# A minibinder against a DUF2283 protein, mutant by mutant

The target is a DUF2283 domain-containing protein from Methanobacteriaceae.

Target sequence: MVQLIKRYEDDIDLLYLKVDKDYQIVRTIDAGDVILDFDKDNKLVAVELLQASKILNISSDILKEDFDVKVKVRSERSDVIADASFSFIIDGKDVARHVHAKTTVPDISISNQNLKLIEKT

Starting design, a 66-residue minibinder: QKIIPRTETFTVFDVNEQNADKRLKRIAELVAKKDSPGKIRNAETTYRKLPGTNDYEVTIDYEEVQ

Predicted structure:
Amino acid sequence: MVQLIKRYEDDIDLLYLKVDKDYQIVRTIDAGDVILDFDKDNKLVAVELLQASKILNISSDILKEDFDVKVKVRSERSDVIADASFSFIIDGKDVARHVHAKTTVPDISISNQNLKLIEKT
Amino acid sequence: QKIIPRTETFTVFDVNEQNADKRLKRIAELVAKKDSPGKIRNAETTYRKLPGTNDYEVTIDYEEVQ
Repeated sequence: MVQLIKRYEDDIDLLYLKVDKDYQIVRTIDAGDVILDFDKDNKLVAVELLQASKILNISSDILKEDFDVKVKVRSERSDVIADASFSFIIDGKDVARHVHAKTTVPDISISNQNLKLIEKT
Repeated sequence: QKIIPRTETFTVFDVNEQNADKRLKRIAELVAKKDSPGKIRNAETTYRKLPGTNDYEVTIDYEEVQ
């Protein structure tokens, strides 16, 4: 499972989840509020969530703190499918959120890929 | 009717140049809508690539109608 790092830009409510290594983006797939960036080998290197606090229904103060994410991406026929499962700690309790994105991209083949952000202790 | 001119500047990181125009304009519109309680009109977005990076400085000028 590939390790991610987080960058949250609260002034524009944009959440970045990036692989923890150097990469070059070759292809970007726009799935609405979810942006998927791939390298030359069709490996996911970044996920970007627009309007992150609104889409997740989580305050931006919580998005600036530690949380975990698991990201899965694949293709089925002409569809690229991404799922992100978030785990937050709010008032000492686990709170889960899920983002699903699907968009049609002709002639694309993305193998099943699993990526994770682990920040909770 | 009150019309308030607004300008916002921010940075977007790690942008693929091939889709930069569409993406940056959409992000700028979303930022303006987030920050303005009223309707917006006459939005104009400009941007420049920061030298030696894949990052963009983005400016949106618009009018808020109250």

Every complex described here is a computer model, and every outcome is a prediction drawn from such models, not a measurement.

The binder meets the target with its first strand, its first helix and the loop between them. Binder Phe10, Val31 and Lys34 gather around target Ile12. In the loop, binder Phe13 lies on target Arg7, Glu9 and Tyr16, binder Asp14 hydrogen-bonds to target Tyr23, and binder Asn16 and Asn19 reach target Thr28. Along the helix, binder Ile27 and Leu30 rest on target Leu50, while binder Arg23 and Arg26 form salt bridges with target Glu48 and Asp33, respectively.

Each mutant is made from the best design so far and compared with it.

## Mutant 1: F10Y, N19Y, R26S

These replacements are predicted to destabilize the complex severely, and are dropped. The model cannot place the mutant with confidence, so there are no new contacts to read. Serine is too short and uncharged to copy the bridge from binder Arg26 to target Asp33, but the tyrosines could also fit poorly beside target Ile12 and Thr28.

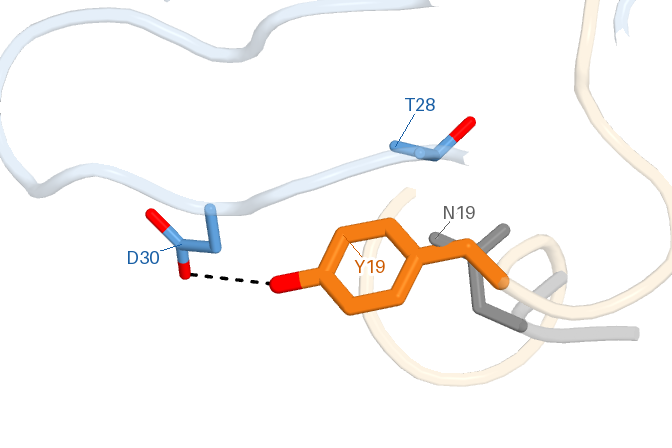
N19Y near target Thr28 and Asp30, with the old side chain in gray, the new one in orange and target residues in blue. Throughout, dashed lines are the polar contacts of just the one model drawn; a bond that most other predictions lack is treated as absent in the text.

## Mutant 2: N19H

With N19H the binder is more likely to bind, by the model, and this becomes the best design so far. Binder residue 19, in the loop, rests against target Thr28 both before and after. A flat imidazole ring may cover the threonine better than a small amide while staying polar, though the contacts alone do not explain the gain.

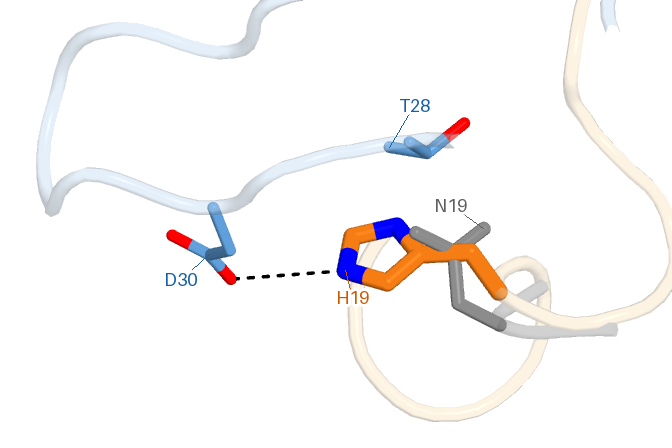
N19H beside target Thr28 and Asp30.

## Mutant 3: N16H, R26K, L30Y

This combination is expected to hurt badly and is not kept. No reliable pose emerges. It alters three contact points at once: binder Asn16, hydrogen-bonded to target Thr28; binder Arg26, paired with target Asp33; and binder Leu30, lying on target Leu50 and Gln51. The blame cannot be divided among them.

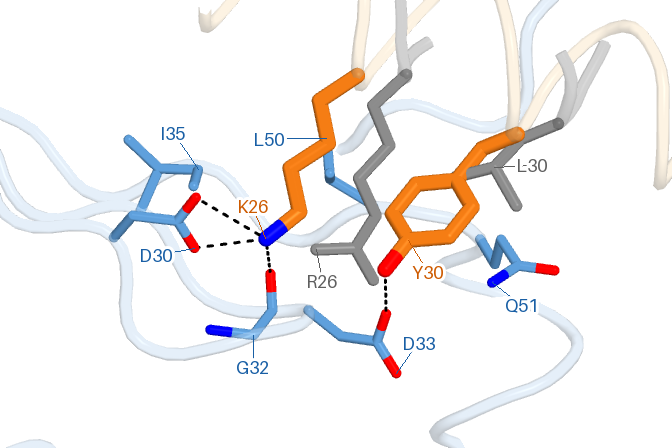
R26K and L30Y among target Asp30, Gly32, Asp33, Ile35, Leu50 and Gln51.

## Mutant 4: T11I, F13Y, H19F, K33Q

The four replacements leave the binder less likely to bind, by the model, so the His19 design stays. Binder Tyr13 keeps the phenylalanine's contacts with target Arg7, Glu9 and Tyr16, and binder Phe19 still meets target Thr28. Binder residue 11 only grazes the target, and 33 makes no lasting contact. Nothing here accounts for the loss.

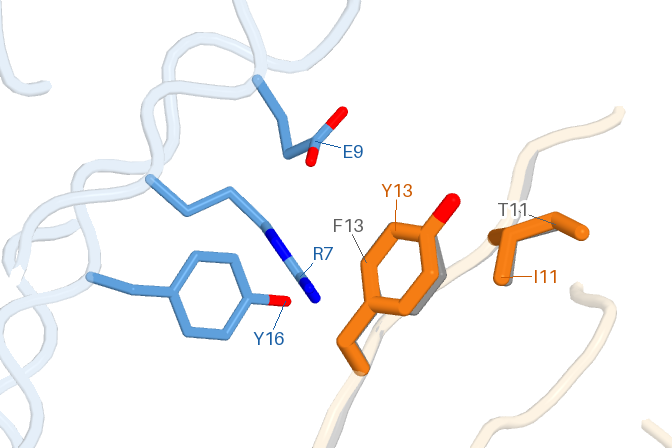
F13Y and T11I, shown with target Arg7, Glu9 and Tyr16.

## Mutant 5: R6K, L30Y, D35N

Together these are predicted to stabilize the complex, and all three are carried forward. Binder positions 6 and 35 have no steady hold on the target. In the helix, binder Tyr30 keeps the leucine's packing on target Leu50 and Gln51 and adds hydrogen bonds to the backbone of target Ile12, Asp13 and Gln51. That makes it the likeliest contributor, although it is not tested alone.

The pose also shifts. Binder Phe13 trades its backbone hydrogen bond with target Tyr16 for one with Glu9, and binder Asp14 gives up its bond to target Tyr23 while gaining a salt bridge with Arg7. Binder Arg26 now lies on target Ile35 and pairs with Glu48.

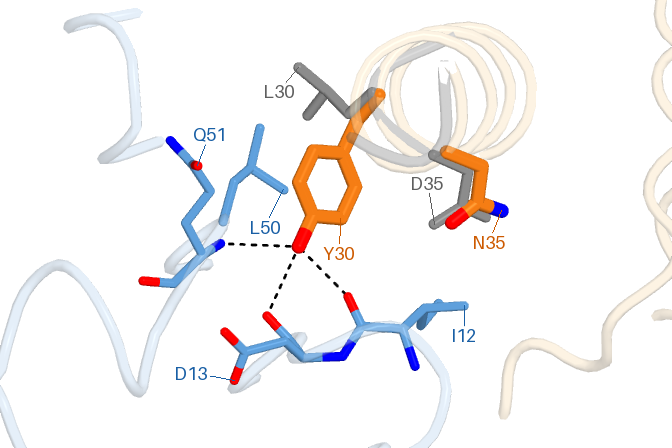
L30Y and D35N with target Ile12, Asp13, Leu50 and Gln51, the old binder laid onto the new pose.

## Mutant 6: T11I, R26K, A28G

The predicted stability of the complex is about unchanged, and the replacements are not adopted. Binder Lys26 abandons the arginine's partners, target Ile35 and Glu48, for a salt bridge with Asp30, a hydrogen bond to the Gly32 backbone and packing on Leu50. Binder positions 11 and 28 contribute little or no contact. As the pose shifts, binder Asp14 swings from target Arg7 back to Tyr23. The gains and losses may simply cancel.

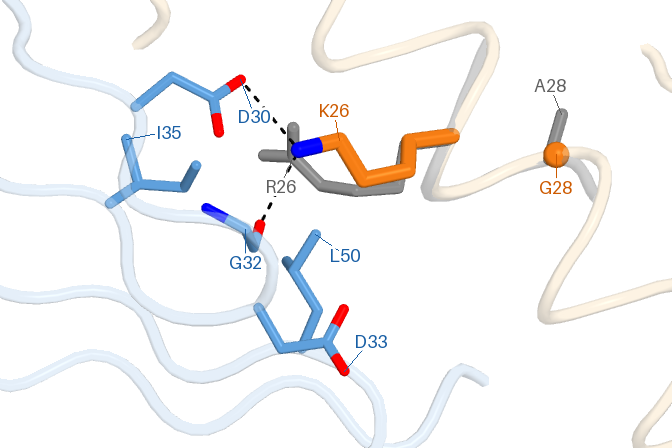
R26K and A28G with target Asp30, Gly32, Asp33, Ile35 and Leu50, the old binder laid onto the new pose.

## Mutant 7: F13N, D14Q, Q18S

These loop replacements are expected to hurt, and are set aside. Binder Asn13 preserves the backbone hydrogen bond to target Glu9 and also touches Arg7, while binder residue 18 still only brushes target Gln24. The clearest loss is at binder position 14. Aspartate pairs with target Arg7 and Lys18, whereas neutral glutamine hydrogen-bonds to Arg7 and leaves Lys18 uncovered. Giving up the salt bridges with little in return may be the cost.

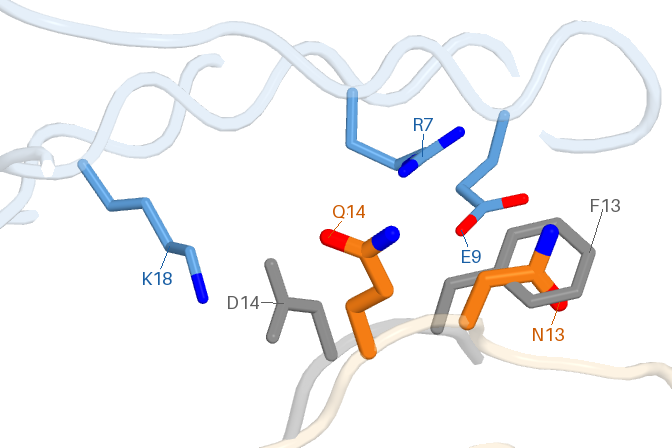
D14Q and F13N facing target Arg7, Glu9 and Lys18.

## Mutant 8: F13E, N16D, I27A

By the model, this mutant is far less likely to bind, and it is discarded. It has no trustworthy pose, but each replacement carries a plausible penalty. Binder Glu13 would bring negative charge up to target Glu9. Binder Asp16 lacks the amide that can donate a hydrogen bond to the backbone of target Tyr23. Binder Ala27 removes most of a side chain that lies on target Leu14 and Glu48.

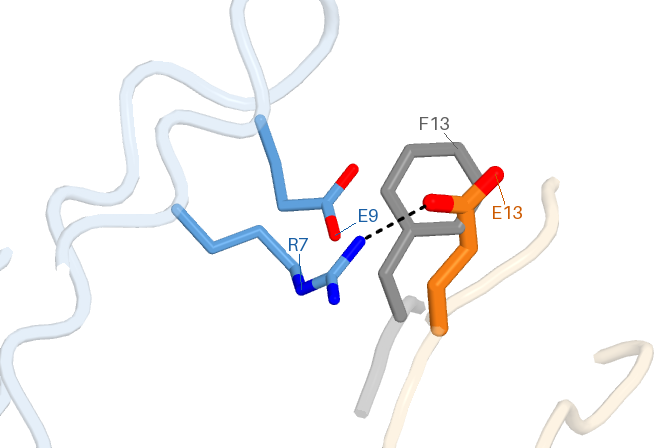
F13E next to target Arg7 and Glu9.

## Mutant 9: N16H

On its own, N16H is predicted to destabilize the complex greatly, so asparagine stays. Binder Asn16 hydrogen-bonds to the backbone of target Tyr23, and with histidine the model finds no convincing placement. Histidine can make such bonds too, so the reason is unclear. The larger ring may sit awkwardly among its present neighbours.

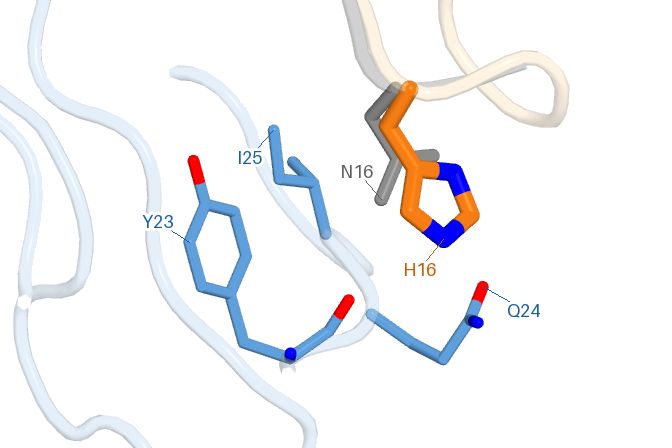
N16H near target Tyr23, Gln24 and Ile25, the mutant laid onto the earlier design's pose.

## Mutant 10: R26K

R26K alone is expected to hurt a great deal and is rejected. The mutant's position on the target is uncertain. Lysine keeps the charge of binder Arg26 but lacks its broad guanidinium group, which may help it span target Ile35 and Glu48. In mutant 6, lysine is tolerated alongside other replacements and with different partners, so its cost seems to depend on context.

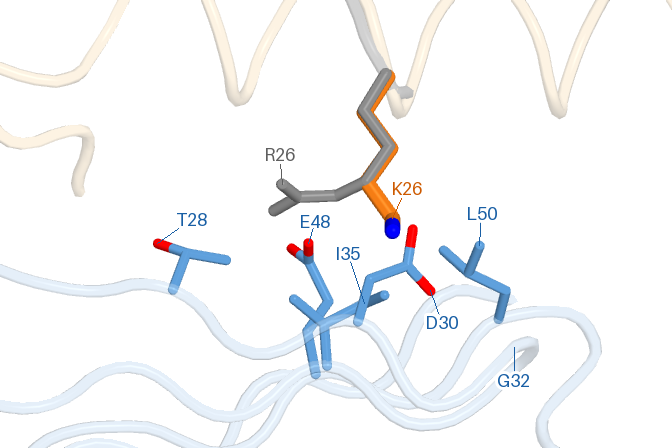
R26K with target Thr28, Asp30, Gly32, Ile35, Glu48 and Leu50, the mutant laid onto the earlier design's pose.

## Mutant 11: N16H, Q18N, K22F

This trio makes binding more likely, by the model, and gives the new best design so far. Binder His16 retains the hydrogen bond to the target Tyr23 backbone and adds packing against Tyr23 and Ile25. In the helix, binder Phe22 settles onto target Thr28, which the lysine hardly reached. Binder Asn18 remains marginal, near target Gln24.

Compare mutant 9: the same histidine fares very differently once Q18N and K22F accompany it. The phenylalanine may steady this end of the interface, but those two replacements are never separated.

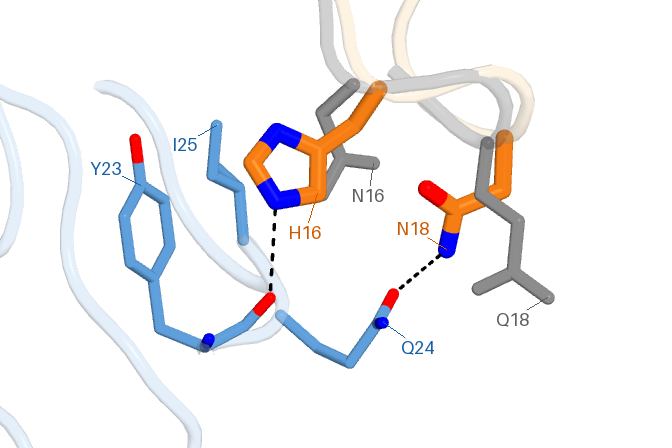
N16H and Q18N beside target Tyr23, Gln24 and Ile25.

## Mutant 12: R26H

A predicted destabilization of the complex follows from R26H, and arginine is retained. Binder His26 still touches target Ile35 but, being shorter and mostly neutral, loses the salt bridge to Glu48. The effect spreads: binder His16 comes off target Ile25, and binder Tyr30 loses its bonds to the backbone of target Ile12 and Asp13. Arginine may therefore help seat the whole binder.

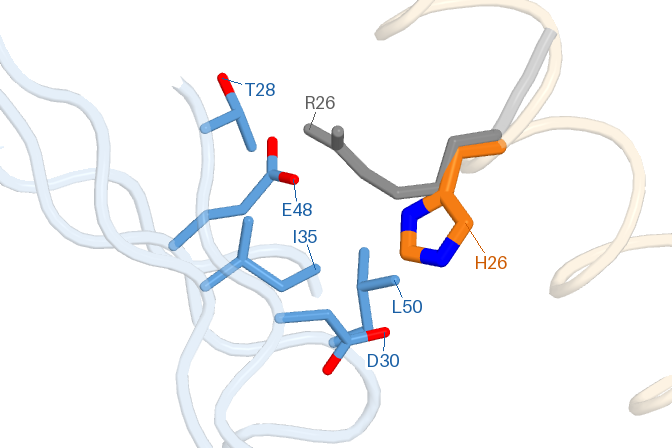
R26H with target Thr28, Asp30, Ile35, Glu48 and Leu50.

## Mutant 13: V12H

V12H is expected to hurt severely and goes no further. Binder Val12, in the first strand, scarcely touches target Glu9, whereas histidine hydrogen-bonds to it and presses on target Leu14. Binder Arg23 also gains a salt bridge with target Asp37. However, that arginine leaves target Tyr16, binder Asp14 stops packing on target Lys18, and binder Arg26 loses its bridge to target Glu48. The bulkier side chain seems to win local contacts by disturbing more useful ones.

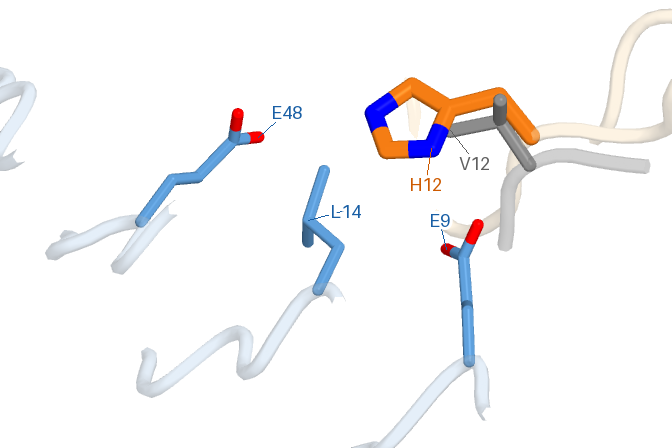
V12H with target Glu9, Leu14 and Glu48.

## Mutant 14: T11N, F13S, D14Y, Y30F

These replacements are predicted to stabilize the complex, and the mutant takes over as the best design so far. Binder Ser13 keeps the backbone bond to target Glu9 and adds hydrogen bonds with the Arg7 and Glu9 side chains. Binder Tyr14 gives up a salt bridge but spreads across target Ile5, Arg7, Tyr16 and Lys18. Arginine and lysine have long hydrocarbon stems, so a ring can suit them as well as an opposite charge does.

Binder Phe30 stays on target Leu50 and Gln51 without the tyrosine's hydrogen bonds, which suggests those are dispensable here, and binder Lys34 picks up a bond to the target Ile12 backbone. Binder Asn11 remains peripheral. The loop is the likeliest source of the gain, though no replacement is isolated.

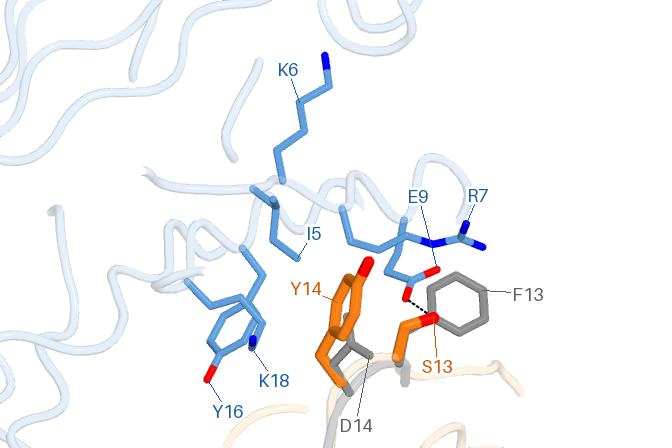
D14Y and F13S against target Ile5, Lys6, Arg7, Glu9, Tyr16 and Lys18.

## Mutant 15: F10A, H19V, R26N, F30H

The model makes this mutant much less likely to bind, and none of its replacements is kept. No dependable pose is found. Binder Ala10 would offer target Ile12 little surface, and binder Val19 cannot make the hydrogen bond that histidine now forms with target Thr28. Binder Asn26 has no charge for target Glu48, and binder His30 sets a polar ring against target Leu50. Any of these could matter.

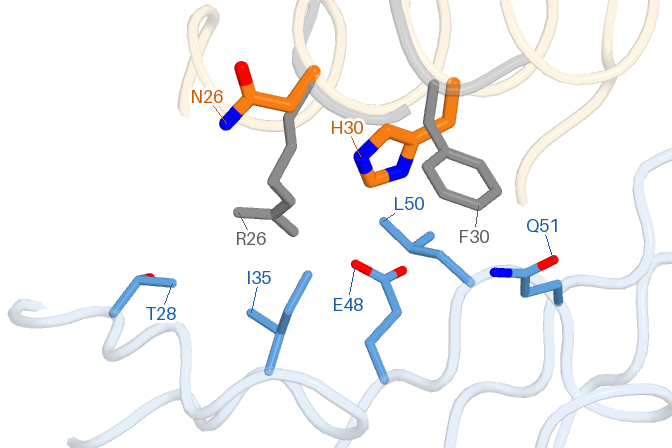
F30H and R26N with target Thr28, Ile35, Glu48, Leu50 and Gln51, the mutant laid onto the earlier design's pose.

## Mutant 16: S13E, Y14D, F30L

A large destabilization of the complex is predicted, so the best design so far stands. Binder Glu13 keeps the backbone bond to target Glu9 but loses the serine's other hydrogen bonds and puts like charges close together. Binder Asp14 restores salt bridges to target Arg7 and Lys18 while uncovering Ile5 and Tyr16. Binder Leu30 touches target Leu50 but no longer Gln51, and binder Ile27 comes off target Leu14. Since Asp14 and Leu30 both serve in earlier designs, repulsion at Glu13 is a leading suspect, consistent with mutant 8.

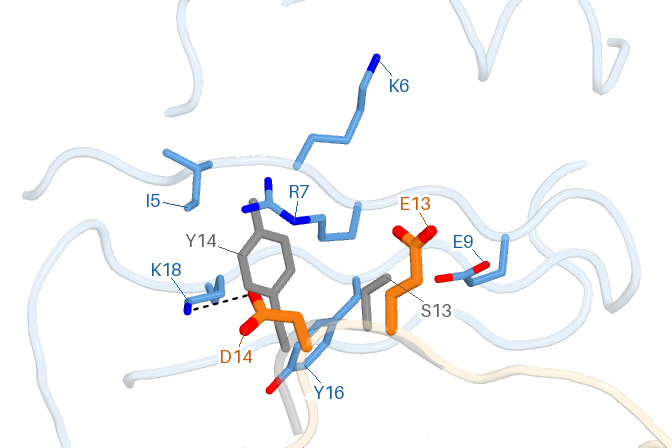
Y14D and S13E with target Ile5, Lys6, Arg7, Glu9, Tyr16 and Lys18.

## Mutant 17: F10M, H19W, R23G, R26E

This set is expected to hurt heavily and is left behind. The model settles on no clear pose. Both binder arginines that pair with target Glu48 are gone: one becomes a glycine, which tends to weaken helices, and the other a glutamate, which should repel Glu48. Binder Met10 and Trp19 also reshape the surfaces facing target Ile12 and Thr28, so the arginines are only the probable explanation.

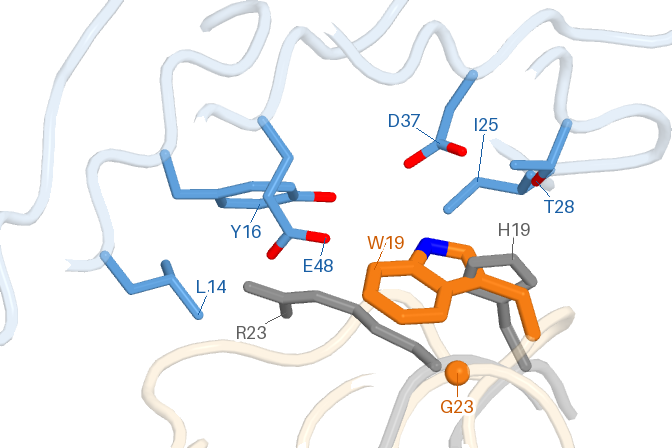
H19W and R23G with target Leu14, Tyr16, Ile25, Thr28, Asp37 and Glu48, the mutant laid onto the earlier design's pose.

## The overall best design and what the target favors

Mutant 14 is the best overall. It has a confidently modelled interface and, by the model, is far more likely to bind than the starting design. It carries R6K, T11N, F13S, D14Y, N16H, Q18N, N19H, K22F, Y30F and D35N.

Final sequence: QKIIPKTETFNVSYVHENHADFRLKRIAEFVAKKNSPGKIRNAETTYRKLPGTNDYEVTIDYEEVQ

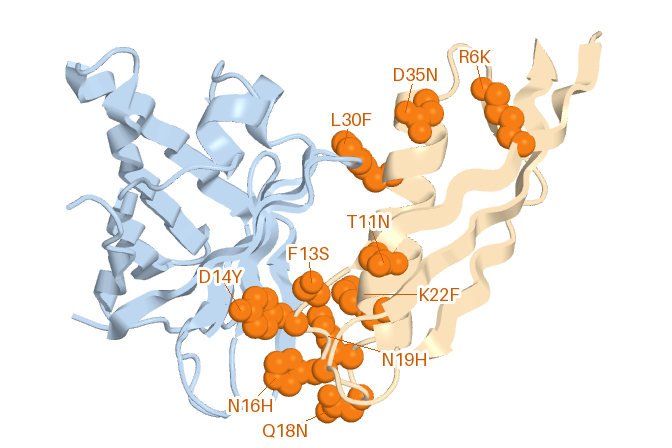
The final complex, with the target pale blue, the binder pale orange and side chains that differ from the start as orange spheres.

In the binder's loop, the predictions favor a small hydrogen-bonding residue at 13, facing target Arg7 and Glu9, and an aromatic ring at 14, covering target Ile5, Arg7, Tyr16 and Lys18. Histidine suits binder position 19, by target Ile25 and Thr28. At binder position 16, by target Tyr23, histidine is favored only in company with Asn18 and Phe22, the latter lying on target Thr28.

In the binder's helix, they favor arginines at 23 and 26, which pair with target Glu48 and rest on target Tyr16 and Ile35. Hydrophobic side chains complete the interface: binder Ile27 on target Leu14, a binder aromatic ring at 30 on target Leu50 and Gln51, and binder Phe10 and Val31 on target Ile12, whose backbone bonds to binder Lys34. Several of these preferences rest on grouped replacements or on contacts alone.

The predictions argue against an acid at binder position 13, a bulky polar ring at 12, and giving up the arginine at 26, even for lysine.